Side-chain changes in a minibinder against ribosomal silencing factor RsfS

The target was RsfS from the Terrabacteria group: MEINGEELARLITKAADDKKALDINILDLRGISILADYFVICSGKTEIQVKAIARAITGEVEEELDIELKRKEGMDQAKWVLLDYADVIVHIFQQEEREFYELERLWGDAKEVTWES

The starting design was a 92-residue minibinder: ESLLERMQRGPPPKGEEAFGALVKRFRALAQEQIESSDSPEVLLVAARTLDFVLGPAGVRPMAAVLRRAEAVDPDDPDTRDVRELLEAVARQ

Here is the predicted structure of the unmutated complex.
Amino acid sequence: MEINGEELARLITKAADDKKALDINILDLRGISILADYFVICSGKTEIQVKAIARAITGEVEEELDIELKRKEGMDQAKWVLLDYADVIVHIFQQEEREFYELERLWGDAKEVTWES
Amino acid sequence: ESLLERMQRGPPPKGEEAFGALVKRFRALAQEQIESSDSPEVLLVAARTLDFVLGPAGVRPMAAVLRRAEAVDPDDPDTRDVRELLEAVARQ
């Protein structure tokens, strides 16, 4: 089944928001980076919340779409969890790690996607 | 400053597994473009992403990007931009 990357990113964001993820940002990387079409970046306050966010996302995508998760990293420590859906890469950070890595800096020239309904 | 350089400079917080996965995915995608792209524009995007993620550590794959871009069209403005980017990064 084909779904465009923006639709996948929005579904992911909804699942993250349902688990109270903080500072959810969808970045459109098309034409700027070869890493993915979109990044979804968000934060959790604790290891438990980061894991809950990651599980909510993977569960929702599996339930609603027949899209396989290509790679999942960082779940053990849950300081930075990466979920690779090919066209969309999800980054779930605790606050300190988000501030350290500043992944969003790549997007000084990028467009943020408005995800609010 | 590249992501790799930032990772190396301070006391690293946890997250090395996710960073490693990102780098690994990026290297695979960059290699795919080096082998198959016929677009200097796409190759310039690849070179800029290599610089952002790796900085000076990305000079070798950036050189491969340049060789592909030159094989496609050495006079294209985007091929020139790849060349200039590589030269700037290599001087660091």

The site included a target loop carrying Ile34 and Leu35, a sheet presenting Trp80, Leu82 and Asp84, and a helix bearing Phe100 and Tyr101. Binder helix 1 met the target helix, helix 2 crossed the sheet, and helices 2 and 3 shared the loop. All structures, and all gains, losses and neutral effects, were computed rather than measured. Each candidate made one change to the working design, the best binder so far, and was compared with it.

Phenylalanine 19 to tyrosine, placed in the starting design, shifted predicted binding unfavorably. The phenylalanine, in helix 2, had rested against target Trp80. The variant could not be placed reliably, but the added hydroxyl may have been costly beside that aromatic surface.

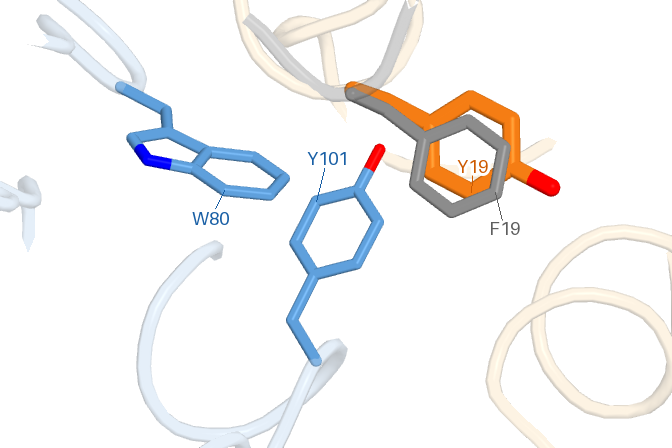
Phenylalanine 19 to tyrosine, with the old side chain gray, the new one orange, and target Trp80 and Tyr101 blue. Dashes in these pictures mark polar contacts in a single prediction; the text counts only contacts that most of the models share.

For arginine 25 to glutamate, the computed call was far worse. From helix 2, the arginine had formed a salt bridge with target Asp84 and hydrogen bonds to the target backbone at Leu35 and Ala86. No dependable complex emerged; a negative charge here probably repelled Asp84.

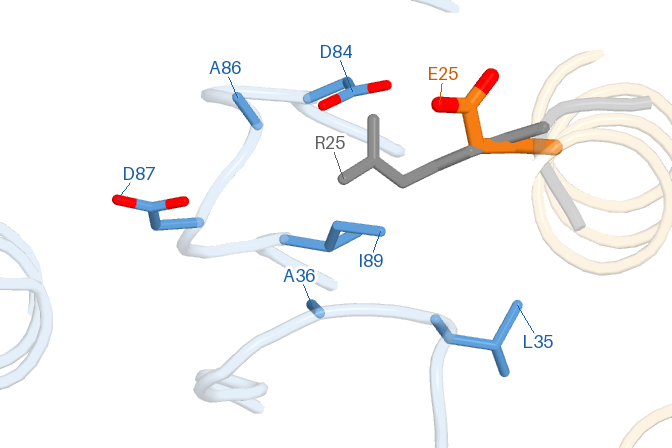
Arginine 25 to glutamate, overlaid on the earlier pose, with target Leu35, Asp84 and Ala86.

In the phenylalanine 26 to histidine variant, modelled recognition of the target was poorer. This helix 2 position had covered target Ile34 and Leu35. The new binding geometry was uncertain, but a polar ring was likely a poor partner for these aliphatic side chains.

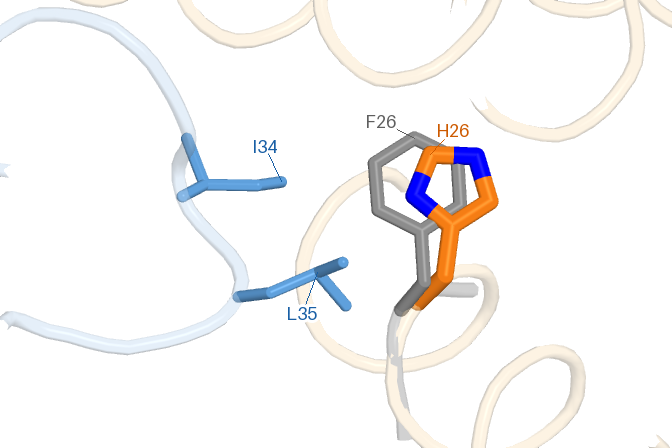
Phenylalanine 26 to histidine, with target Ile34 and Leu35.

With leucine 22 to threonine applied, binding was expected to be greatly reduced. The leucine had reached from helix 2 to target Leu35 and Leu82. The candidate lacked a trustworthy pose, and the shorter, more polar threonine presumably could not fill that hydrophobic space.

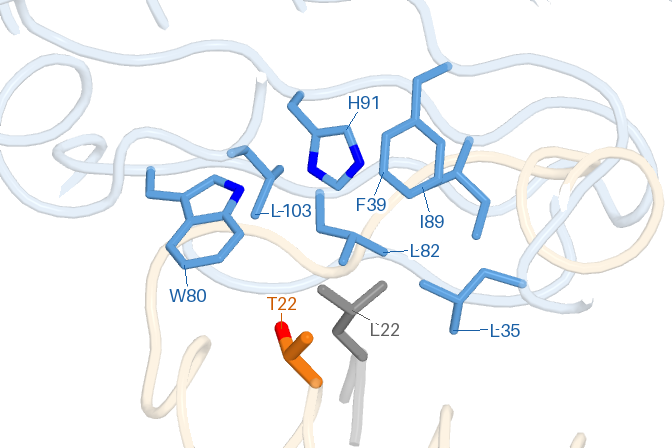
Leucine 22 to threonine, overlaid on the earlier pose, with target Leu35, Trp80 and Leu82.

The alanine 18 to tryptophan variant was dropped, being predicted to bind far worse. The alanine, in helix 2, had sat against target Trp80 and Leu82. No convincing fit was found for the variant, suggesting too little room for an indole ring.

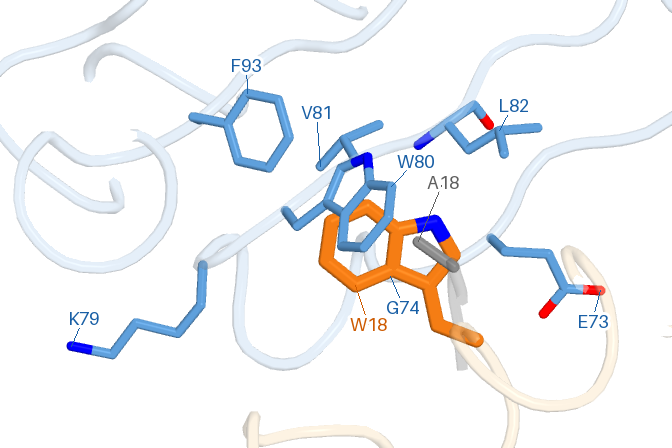
Alanine 18 to tryptophan, overlaid on the earlier pose, with target Glu73, Trp80 and Leu82.

The binder was next changed from lysine 14 to glycine, and what followed was a predicted enhancement. This loop residue gave up its packing against target Lys79 and made a backbone hydrogen bond to target Tyr101. Binder Pro13 gained a backbone hydrogen bond to Lys79, while binder Pro12 and Leu3 met target Phe100 and Tyr101, respectively. Glycine's conformational freedom may have let the loop settle closer. The change entered the working design.

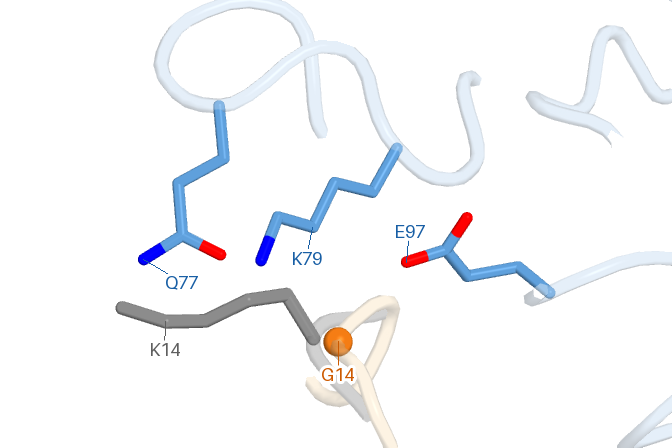
Lysine 14 to glycine, with target Gln77, Lys79 and Glu97.

Phenylalanine 19 to serine, introduced into this working design, moved computed binding in an unfavorable direction. Serine still touched target Trp80 and also met Tyr101, but binder Leu3, Arg6 and Met7 each lost a contact with the target. A small polar group was probably a weak substitute for the nonpolar ring.

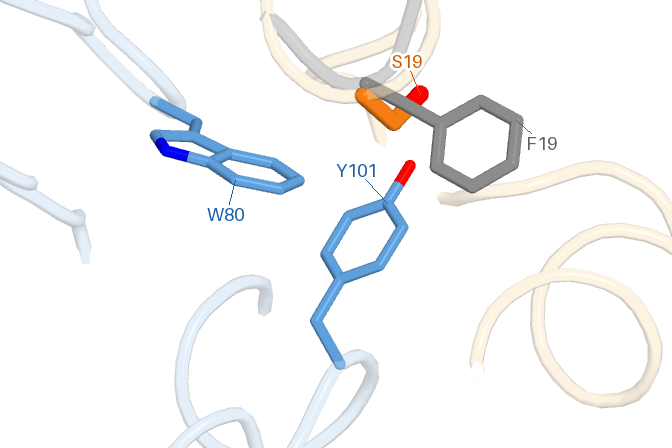
Phenylalanine 19 to serine, with target Trp80 and Tyr101.

Glycine 15 to isoleucine was judged far worse in the prediction. The loop glycine had only grazed target Lys79, Trp80 and Tyr101, and the variant had no reliable placement. A branched side chain may have crowded these residues or distorted the loop.

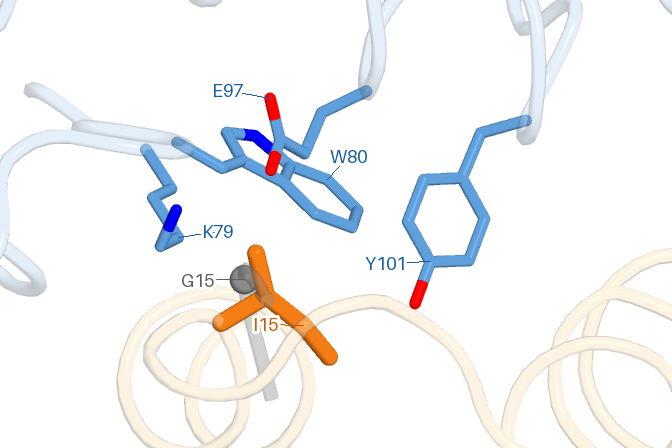
Glycine 15 to isoleucine, with target Lys79, Trp80 and Tyr101.

In the valine 42 to arginine variant, predicted recognition was intact but no better. Both side chains merely brushed target Ile34 from helix 3, consistent with a peripheral position. Binder Leu3 lost its contact with target Tyr101 at no evident cost, and valine was retained.

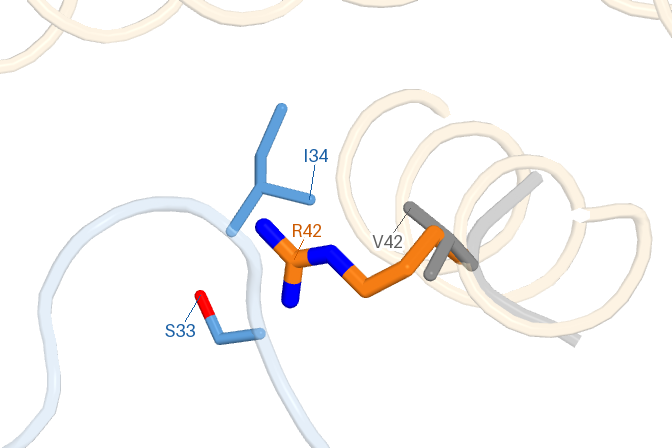
Valine 42 to arginine, with target Ser33 and Ile34.

With glutamate 17 to aspartate applied, modelled binding was maintained. The glutamate, in helix 2, had hydrogen-bonded to the backbone of target Gly74 but lay near the like-charged target Glu73. Aspartate scarcely reached either, so the lost bond and eased repulsion may have cancelled. The change was not adopted.

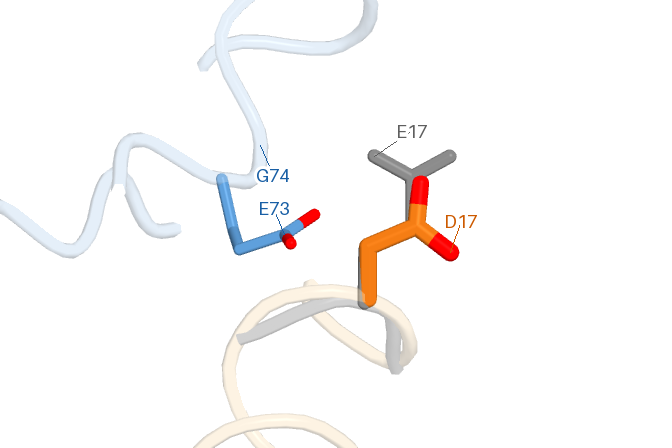
Glutamate 17 to aspartate, with target Glu73 and Gly74.

The glycine 14 to glutamine variant was set aside, with weaker predicted binding. Glutamine kept the backbone hydrogen bond to target Tyr101 and added packing against target Glu97. However, binder Pro13 lost its bond to target Lys79 and its contact with Glu96, suggesting that a side chain here unsettled the loop.

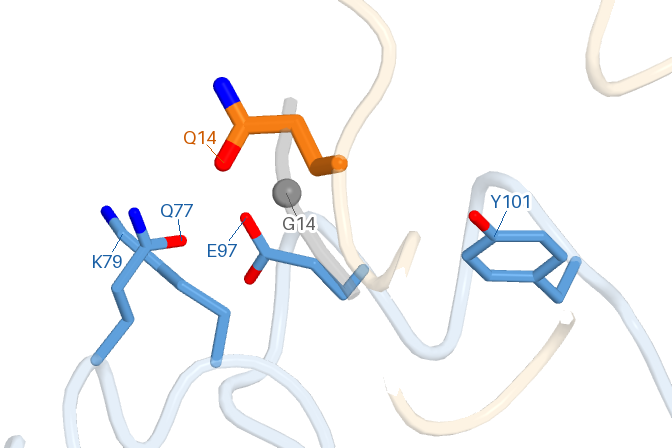
Glycine 14 to glutamine, with target Lys79, Glu97 and Tyr101.

Changing phenylalanine 26 to leucine brought a large enhancement in computed binding. Leucine lay against target Ile34 and Leu35, as phenylalanine had. Nearby, binder Ala21 gained contact with target Leu82, and binder Leu22 lost contact with target Trp80. These shifts did not explain the size of the gain, although a smaller, still nonpolar side chain may have fitted better. Leu26 joined Gly14 in the working design.

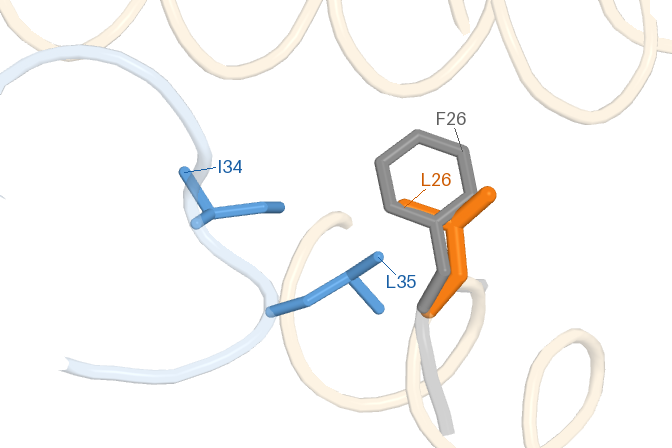
Phenylalanine 26 to leucine, with target Ile34 and Leu35.

Valine 42 to arginine, placed in the updated working design, left predicted binding about where it was. Arginine now packed against target Ile34, which valine hardly reached, but the added contact brought no clear benefit and valine stayed.

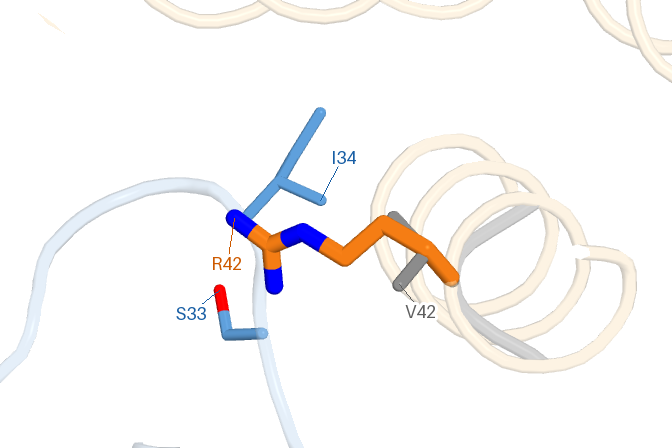
Valine 42 to arginine, beside target Ser33 and Ile34.

For phenylalanine 52 to arginine, the computed verdict was better. The phenylalanine, in helix 3, had only skimmed target Leu106. Arginine packed against target Leu106 and Trp107, hydrogen-bonded to the Leu106 backbone and formed a salt bridge with target Asp109. Its long stem and charged tip apparently suited this mixed surface, outweighing lost contacts with target Phe100 and a lost hydrogen bond from binder Thr49 to target Ser33. Arg52 was carried forward.

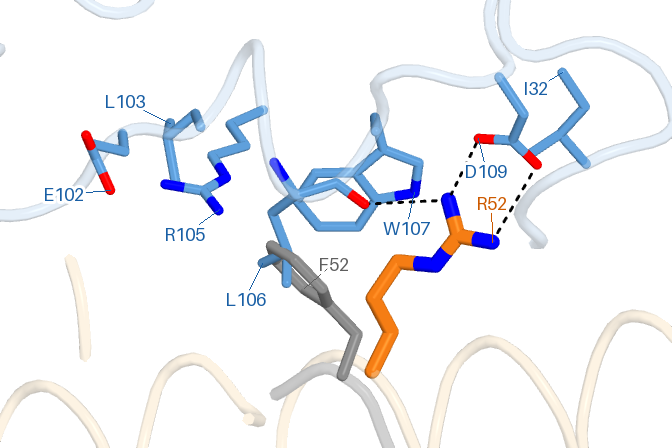
Phenylalanine 52 to arginine, with target Leu106, Trp107 and Asp109.

In the leucine 29 to tryptophan variant, predicted recognition was much poorer. From helix 2, leucine had engaged both target Ile34 and Leu35, whereas tryptophan met only Ile34. The bulky ring probably fitted this loop badly, and contacts gained elsewhere did not compensate.

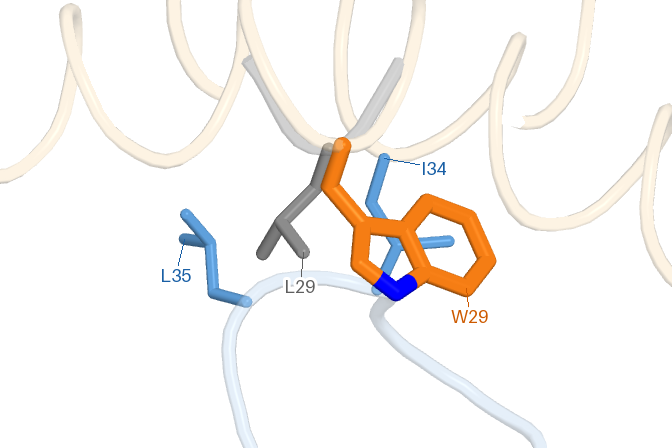
Leucine 29 to tryptophan, with target Ile34 and Leu35.

With valine 42 to isoleucine applied, binding was expected to hold steady. Isoleucine, like valine, made only glancing contact with target Ile34, and the working design was unchanged.

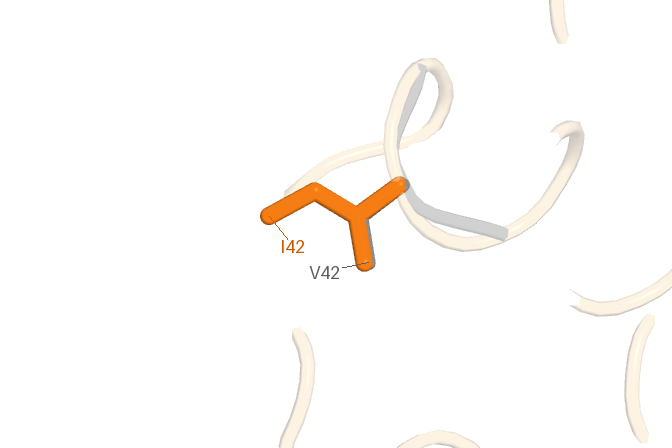
Valine 42 to isoleucine, with no target residue close enough to be drawn.

The alanine 18 to arginine variant was rejected, its modelled binding being far worse. Where alanine had packed only against target Trp80, arginine also reached target Glu73, Gly74 and Leu82 and hydrogen-bonded to the Trp80 backbone. Contacts along the target helix were rearranged, with binder Leu3 losing its packing and Arg6 its hydrogen bond to target Tyr101. Bulk in this tight spot may have displaced the binder despite the added contacts.

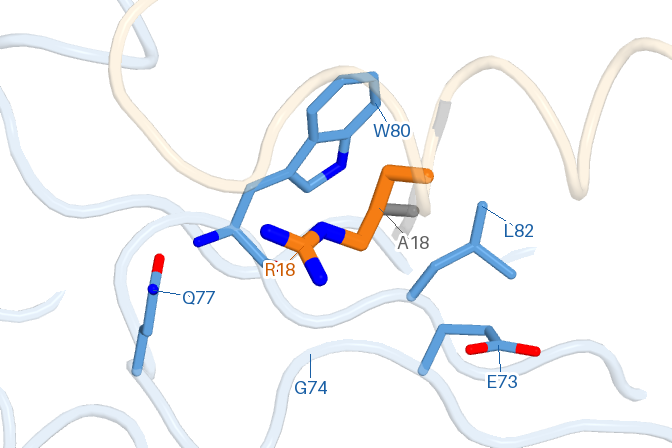
Alanine 18 to arginine, with target Glu73, Gly74, Trp80 and Leu82.

Changing arginine 25 to asparagine had no net effect on predicted binding. Hydrogen bonds to target Arg71 and Asp84 replaced the arginine's salt bridge, backbone bonds and packing. Binder Leu22 and Leu26 lost contact with target Leu35, while helix 2 gained contacts with target Trp80 and Leu82. The exchanges apparently balanced, and arginine was kept.

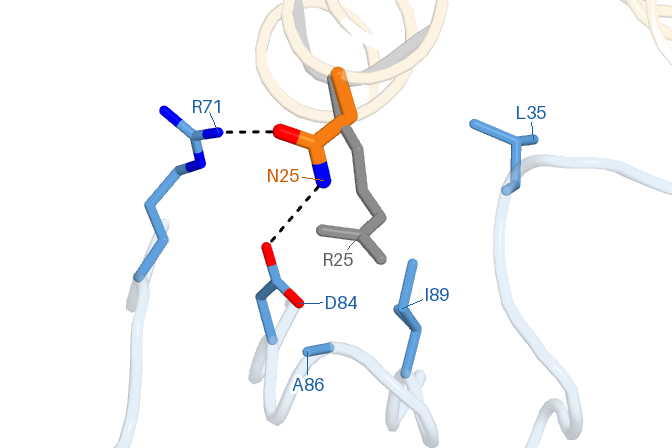
Arginine 25 to asparagine, with target Leu35, Arg71 and Asp84.

The best design overall combined lysine 14 to glycine, phenylalanine 26 to leucine and phenylalanine 52 to arginine. It was predicted to bind far better than the starting design, with a confidently modelled interface.

Its sequence was: ESLLERMQRGPPPGGEEAFGALVKRLRALAQEQIESSDSPEVLLVAARTLDRVLGPAGVRPMAAVLRRAEAVDPDDPDTRDVRELLEAVARQ

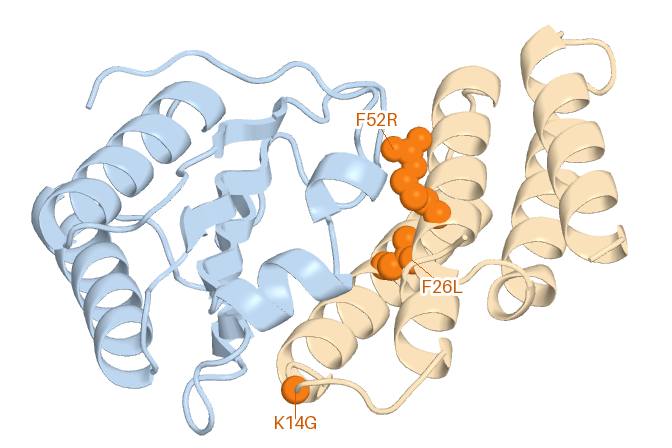
The whole final complex, with the target pale blue, the binder pale orange and the side chains that differ from the start as orange spheres.

Against RsfS, the predictions favored a closely fitted hydrophobic face on binder helix 2: leucines at 22, 26 and 29 over target Ile34, Leu35 and Leu82, and phenylalanine at 19 against target Trp80. They also favored small binder residues where the chains approached closely, namely glycine at 14 and 15 and alanine at 18. Near the target's acidic residues, they preferred arginine at binder position 52, facing Asp109, and a hydrogen-bond donor, either arginine or asparagine, at 25, facing Asp84. Binder positions 17 and 42 were indifferent to the changes tried. The predictions disfavored polar replacements at 19, 22 and 26, negative charge at 25, aromatic bulk at 26 and 29, and larger side chains at 14, 15 and 18, even when these added contacts.